# Recognition of a DsrE family protein by a nanobody

The site considered here, on a DsrE family protein from Thioalkalivibrio, poses a problem of mixed chemistry. A helix bearing tyrosines and arginines adjoins strands rich in aliphatic side chains and a tail ending in tryptophan. A binder must cover nonpolar surface without stripping water from charges that it leaves unpaired.

Target sequence: MDALLETNPPPHGVMFLIRNEREDALVELLPRARYYIERMQARLPGTHMAVISYGPELVALSHAKRADYPGLQDEAVALAQMDNVDLHLCGAFAADVNLDAGDFPPELDVVPSSTATYQDYEALGYETIVLQPAW

Starting nanobody (VHH): QVQLQESGGGLVQAGGSLRLSCAASGSDSFVFSMGWYRQAPGKLRELVAAIDIFGDTKYADSVKGRFTISRDNAKNTVYLQMNSLKAEDTAVYYCNALGLLRLREYEYWGQGTQVTVSS

The two are predicted to dock like this:
């Protein structure tokens, strides 16, 4: 029995929530989210995966930070382009730090409010996985 | 459930070496990272080294250049090679793993292995 994905019935989708005070948190968390997503989709084909970044960590994905975090923006774009995967950035938080959708790669979905996006997924019966840096 | 078993601790003279091993067993989980923490008497538990499934590593500043973490994915085992040991490396060393089980992320801990560095 595969205890990792033991659900009955299977989830309609899965959302990964990321909010962290460390600007560099996505250096650890994006590869980890991708690893989990790939393993889950292998066992639950067609399941939608959403990643929601809504804190200071999202700043690392801006164009201005590309040189500070080599490869990170490219990792985020690659994740967002996977089948049945979306990566959302909180536009409300971005605005609080004087960033807008144009400051990020266009493949990344800057949503007006992560709260509203979260609530929409919750209403659709998505399972929630909160990610925190381990190190 | 993931179960972690440490081995390889003991008594060693300053300047010497030890190799710690940690084997993960009994698991249907997706283990992403494994690593080592240590705790000396009267001190907080601190990260020593960690390695993820992709081979990316992190080290505490105090051990950088002296300790090397490695992982054998086929054996589900992590190793810590500890060289140039110092008295301040004396501690209980705990294996740690992070992974996904039943759509939730869990942190797993071993029982600990004593490392004592004498002068």
């Amino acid at each position: 029995m595969d205890a990792l994905l033991e659900t009955n019935p299977p989830p309609h989708g899965v959302m990964f929530l990321i909010r962290n005070e460390r600007e560099d948190a996505l250096v650890e968390l994006l590869p980890r989210a991708r690893y989990y997503i790939e393993r889950m989709q292998a066992r639950l084909p067609g399941t939608h995966m959403a990643v929601i970044s809504y804190g200071p960590e999202l700043v690392a994905l801006s164009h201005a930070k590309r040189a500070d975090y080599p490869g990170l923006q490219d990792e985020a774009v690659a994740l967002a382009q996977m089948d049945n995967v979306d990566l959302h950035l909180c536009g409300a938080f971005a605005a609080d730090v004087n960033l807008d959708a144009g400051d990020f790669p266009p493949e990344l979905d800057v949503v007006p409010s992560s709260t509203a996006t979260y609530q929409d997924y919750e209403a659709l019966g998505y399972e929630t996985i909160v990610l925190q840096p381990a190190w | 459930q993931v179960q972690l078993q440490e081995s390889g601790g003991g008594l060693v003279q300053a300047g010497g070496s030890l190799r710690l091993s940690c084997a993960a067993s009994g698991s249907d989980s997706f283990v992403f990272s494994m690593g080592w923490y240590r705790q000396a008497p009267g001190k907080l538990r601190e990260l020593v080294a960690a390695i993820d499934i992709f081979g990316d590593t992190k080290y505490a500043d105090s051990v950088k250049g002296r300790f090397t973490i490695s992982r054998d994915n086929a054996k589900n085992t992590v190793y810590l090679q500890m060289n140039s040991l110092k008295a301040e490396d004396t501690a209980v060393y705990y294996c740690n793993a992070l992974g996904l089980l039943r759509l939730r992320e869990y942190e797993y801990w071993g029982q600990g292995t004593q490392v004592t560095v004498s002068s």

Every structure and binding outcome below is computed, with no measurement behind it. Residues are numbered sequentially along each chain, not by an antibody scheme. Each step is compared with the parent, the best design up to that point.

## 1. Phe32Gly

The CDR1 replacement Phe32Gly is predicted to be strongly deleterious, and the starting design remains the parent. The binder's phenyl ring lies against Pro31, Arg32, Tyr35 and Tyr36 of the target helix, whereas the glycine variant cannot be placed reliably. Glycine probably both uncovers this surface and loosens the loop.

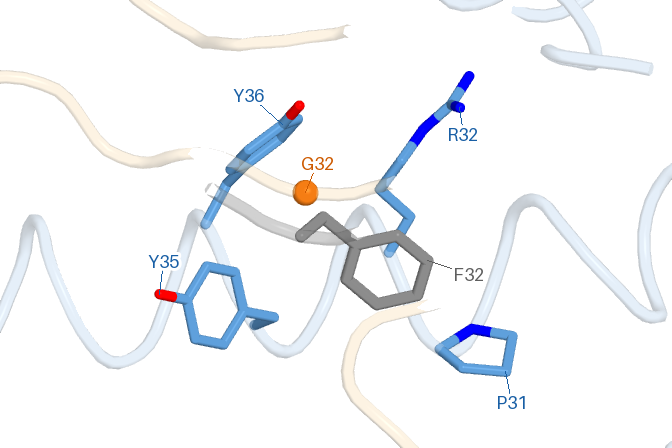
Phe32Gly, with the old side chain in gray, the new residue in orange, and target Pro31, Arg32, Tyr35 and Tyr36 in blue. These views use one predicted model apiece and draw its polar contacts as dashes; only those that persist from model to model count as bonds in the text.

## 2. Asp56Tyr

Asp56Tyr, in CDR2, is predicted to be neutral and is not kept. Either residue only grazes target Trp135, which suggests that the position is too peripheral for an aromatic ring to add much.

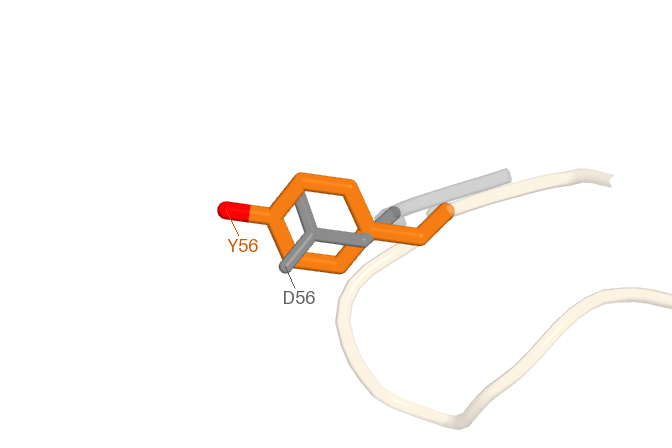
Asp56Tyr, with no target residue near enough to be drawn.

## 3. Asp28Met

In CDR1, Asp28Met is computed to be unfavorable, so aspartate stays. It rests against target Ala3 in the parent, while the variant has no dependable binding geometry. That modest contact does not readily explain the loss.

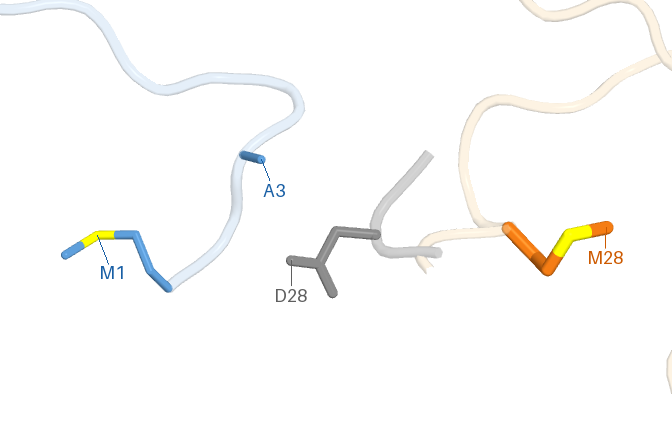
Asp28Met laid onto the parent's pose, beside target Met1 and Ala3.

## 4. Ile51Pro and Leu98Ile

Combining Ile51Pro in CDR2 with Leu98Ile in CDR3 is predicted to be severely damaging, and both are discarded. In the parent, Ile51 skims target Trp135 and Leu98 leans on target Arg32; the variant's placement is uncertain. Proline removes a backbone hydrogen-bond donor and isoleucine moves a branch nearer the main chain, so either could distort its surroundings.

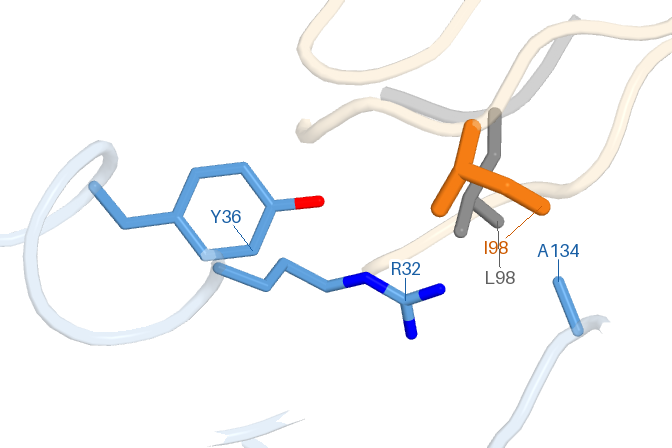
Leu98Ile with target Arg32, Tyr36 and Ala134.

## 5. Ile53Pro

Ile53Pro, in CDR2, is predicted to be beneficial and gives the new parent. Proline meets target Tyr35, as isoleucine does. In CDR3, Leu101 loses its contact with target Ala3, Arg102 its backbone hydrogen bond to that residue, and Leu103 its contact with target Thr7. No new contact accounts for the gain, though proline may hold CDR2 in a shape that suits the tyrosine ring.

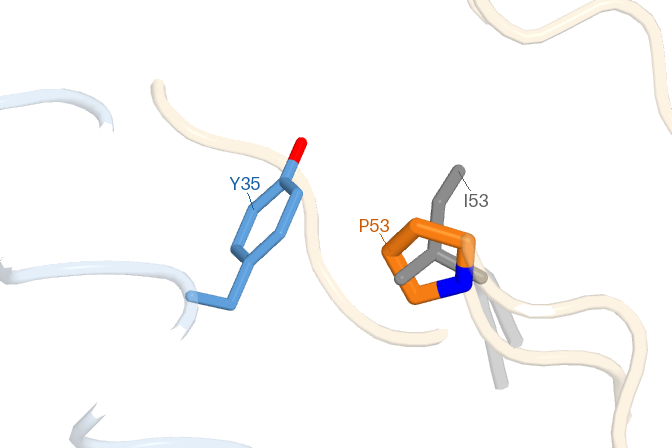
Ile53Pro beside target Tyr35.

## 6. Ile51Leu and Glu105Ser

Ile51Leu in CDR2 with Glu105Ser in CDR3 is computed to be highly unfavorable, and the parent stands. Binder Ile51 has no persistent partner, but Glu105 forms a salt bridge with target Arg32 and a hydrogen bond with target Tyr36. The variant yields no trustworthy complex. Serine is short and uncharged, making loss of the carboxylate the likelier cause, although the replacements are not separated.

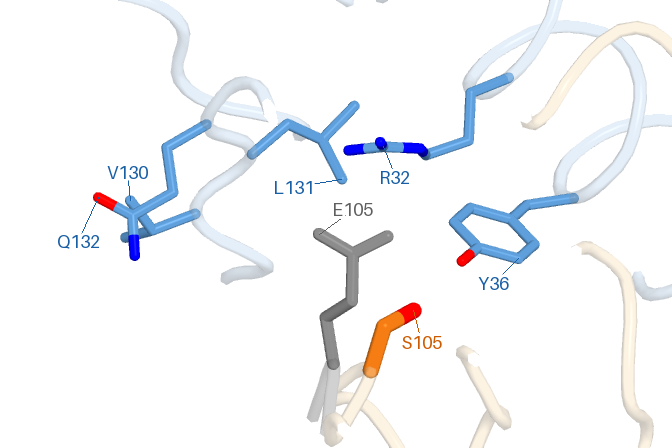
Glu105Ser laid onto the parent's pose, with target Arg32, Tyr36, Val130, Leu131 and Gln132.

## 7. Phe30Ile and Leu103Phe

Phe30Ile in CDR1 and Leu103Phe in CDR3 are together predicted to be strongly advantageous, and both are carried forward. Binder Phe30 touches target Leu4, Tyr36, Arg39, Met40 and Arg43, whereas the smaller isoleucine settles on target Tyr35, Tyr36 and Arg39. At binder position 103, phenylalanine keeps leucine's contacts with target Glu127 and Ile129, gives up Leu4, and reaches Pro11, Val14 and Met40. Binder Glu105 also gains contact with target Leu131.

The ring appears to fill a largely nonpolar hollow between helix and strands. Because target Met40 passes from one binder loop to the other, the replacements may cooperate, and neither can be credited alone.

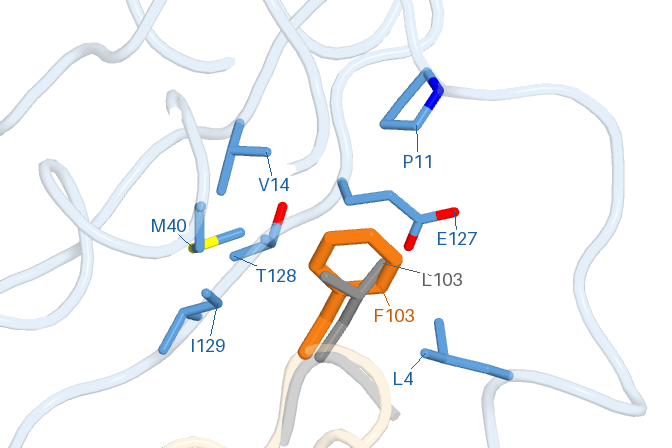
Leu103Phe among target residues including Pro11, Val14, Met40, Glu127 and Ile129.

## 8. Ile30Glu and Pro53Tyr

The pair Ile30Glu and Pro53Tyr, in CDR1 and CDR2, is predicted to be deleterious and is dropped. Binder Glu30 forms salt bridges with target Arg39 and Arg43 but abandons Tyr35 and Tyr36. Binder Tyr53 stays against target Tyr35 and adds a hydrogen bond to Arg39. Elsewhere, binder Phe32 gains target Pro31, and binder Arg102 loses target Ala3. The new polar bonds plausibly fail to repay the cost of shedding water, together with the lost nonpolar contact or loop rigidity.

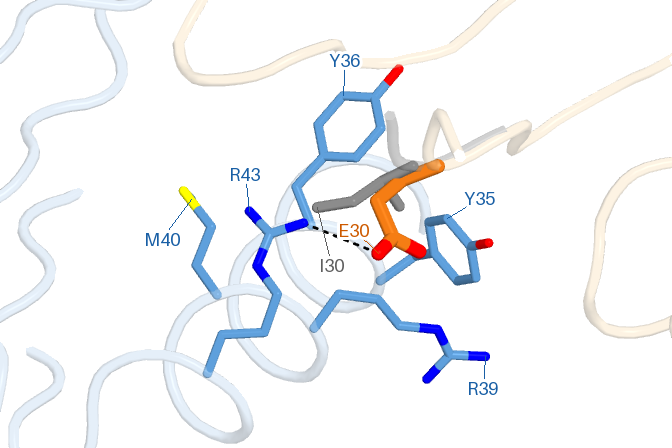
Ile30Glu with target Tyr35, Tyr36, Arg39, Met40 and Arg43.

## 9. Ile30Val and Glu105Asp

Ile30Val in CDR1 and Glu105Asp in CDR3 each remove one carbon, and together they are computed to be very unfavorable. Valine has no lasting hold on the target helix. Aspartate loses the bonds to target Arg32 and Tyr36 and merely brushes Gln132. The binder shifts, drawing its Phe103 away from target Pro11, Met40 and Ile129. Since chemical character is conserved, reach probably matters at one or both positions. The parent is retained.

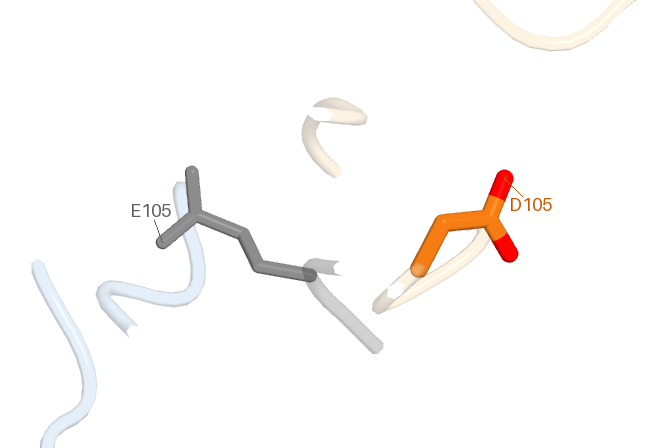
Glu105Asp, with the parent laid onto the new pose and no target residue close enough to draw.

## 10. Ser27Thr and Tyr106Ser

Ser27Thr in CDR1 with Tyr106Ser in CDR3 is computed to be favorable, and this variant becomes the parent. Binder Ser27 lightly touches target Asp2, while threonine has no stable contact, nor does either residue at binder position 106. Binder Glu105 loses its contact with target Leu131. These changes leave the improvement unexplained.

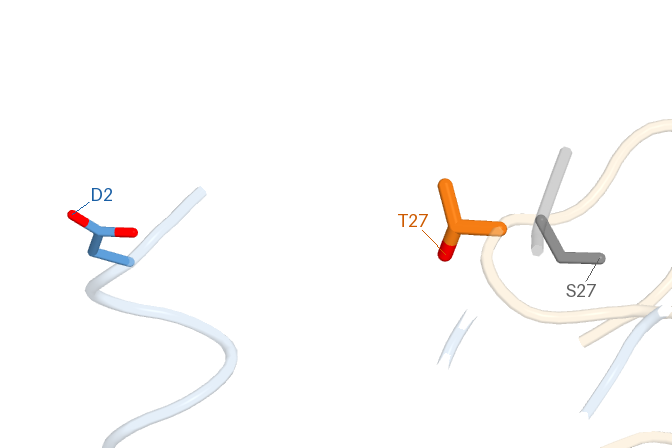
Ser27Thr near target Asp2.

## 11. Pro53Arg and Phe54Tyr

The adjacent CDR2 replacements Pro53Arg and Phe54Tyr are predicted to be damaging and are not adopted. Both preserve the old contacts and add hydrogen bonds, arginine to target Tyr35 and tyrosine to the backbone of target Pro31. However, CDR1 loses the hydrogen bonds that its backbone makes in the parent, from Asp28 and Ser29 to target Arg43 and from Val31 to target Tyr35. The gain in one loop seems to be outweighed by disturbance of its neighbor.

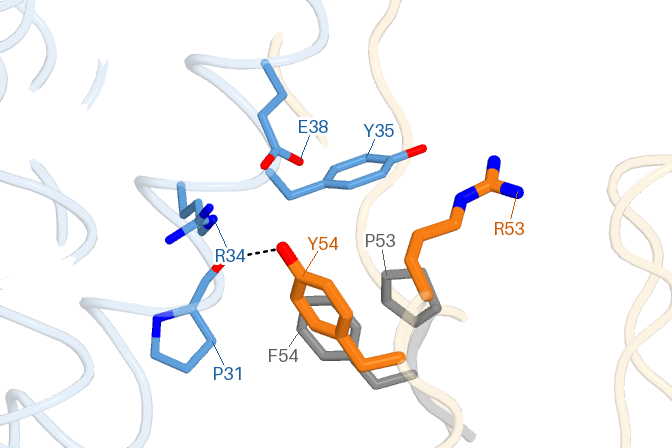
Pro53Arg and Phe54Tyr with target Pro31, Arg34, Tyr35 and Glu38.

## 12. Ile51Val

Ile51Val, in CDR2, is predicted to be tolerated without benefit, so isoleucine remains. Both side chains make only glancing contact with target Trp135, and valine presumably preserves the local structure through its similar branching.

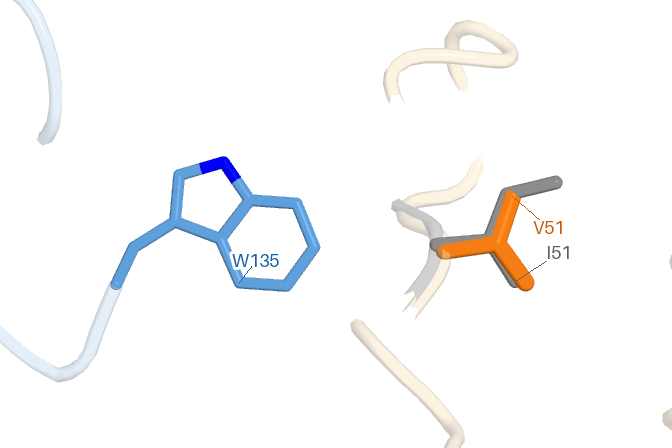
Ile51Val beside target Trp135.

## 13. Leu100Phe and Phe103Tyr

Within CDR3, Leu100Phe plus Phe103Tyr is predicted to be highly deleterious, leaving the parent unchanged. Binder Leu100 sits against target Tyr36, Met40 and Ile129, sharing the latter two with binder Phe103. No convincing arrangement emerges for the variant. A ring in place of leucine may crowd this shared space, or the tyrosine hydroxyl may be buried without a partner.

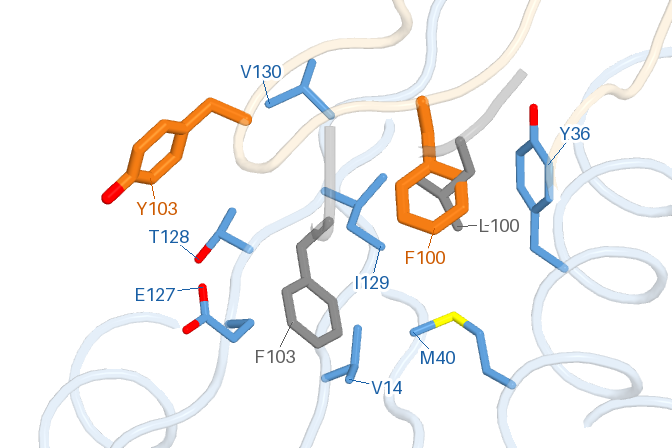
Leu100Phe and Phe103Tyr laid onto the parent's pose, among target residues including Val14, Tyr36, Met40 and Ile129.

## 14. Lys58Tyr and Phe103Lys

Lys58Tyr in CDR2 with Phe103Lys in CDR3 is computed to be strongly unfavorable, and neither is kept. In the parent, Lys58 lies along target Trp135 and hydrogen-bonds to its backbone, while Phe103 occupies the hollow. The variant cannot be positioned with confidence. A charge beside target Val14, Met40 and Ile129 is likely to be costly, though a weakened hold on the tail may contribute.

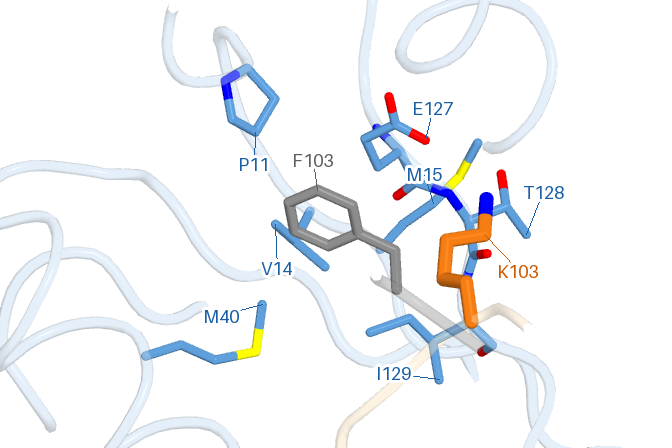
Phe103Lys laid onto the parent's pose, among target residues including Pro11, Val14, Met40, Glu127 and Ile129.

## 15. Asp28Ser and Ser33Val

The CDR1 pair Asp28Ser and Ser33Val is predicted to be deleterious and is set aside. Valine retains serine's contact with target Trp135. Binder Ser28 touches target Ala3 and Leu4 and hydrogen-bonds to the Ala3 backbone, but the CDR1 backbone loses its bonds to target Arg43 and Tyr35. Taken with step 3, this hints that aspartate helps to shape the loop, although an effect of valine cannot be excluded.

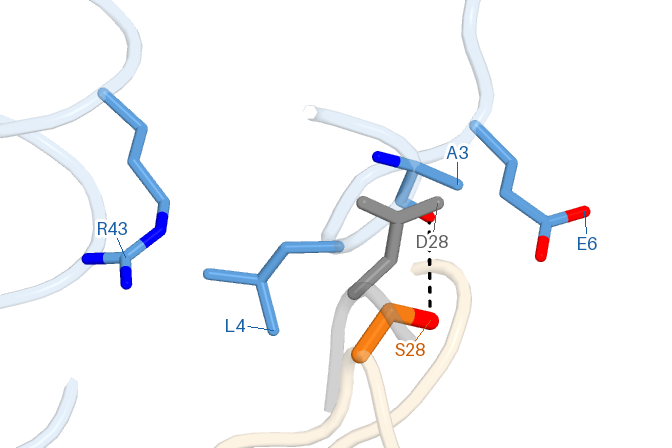
Asp28Ser with target Ala3, Leu4, Glu6 and Arg43.

## The resulting design

The best design overall is that of step 10, carrying Ser27Thr, Phe30Ile, Ile53Pro, Leu103Phe and Tyr106Ser. It is computed to be far more favorable than the start, and its interface is predicted with confidence.

Final sequence: QVQLQESGGGLVQAGGSLRLSCAASGTDSIVFSMGWYRQAPGKLRELVAAIDPFGDTKYADSVKGRFTISRDNAKNTVYLQMNSLKAEDTAVYYCNALGLLRFRESEYWGQGTQVTVSS

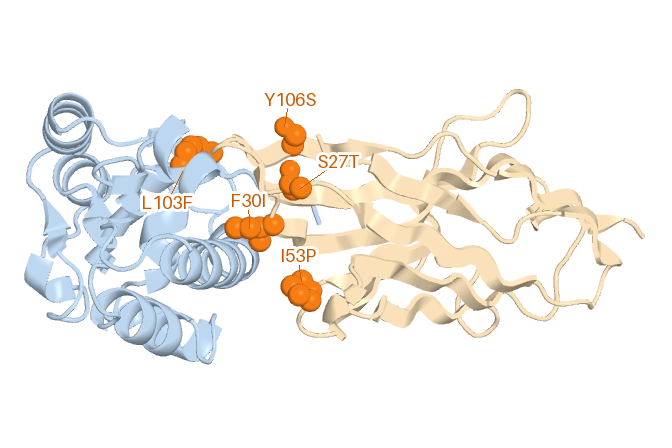
The final complex, with the target in pale blue, the binder in pale orange, and side chains that differ from the start as orange spheres.

## What this target wants from a binder

The predictions favor a nonpolar center, with binder Leu100 and Phe103 against target Met40 and Ile129. Along the target helix, they favor nonpolar cover from binder Ile30, Phe32, Pro53 and Phe54, with single replacements supporting a substantial side chain at 32 and proline at 53. The preferred polar arrangement has binder Glu105 reaching target Arg32 and Tyr36, and the CDR1 backbone, with Asp28 retained, bonding to target Arg43 and Tyr35. Binder Ser33, Ala50, Asp52 and Lys58 surround target Trp135.

The predictions disfavor glycine at binder position 32 and methionine at 28. On the weaker evidence of paired replacements, they also disfavor shortening Glu105, adding bulk or polarity at 100 and 103, and trading nonpolar cover or backbone hydrogen bonds for new polar side-chain contacts.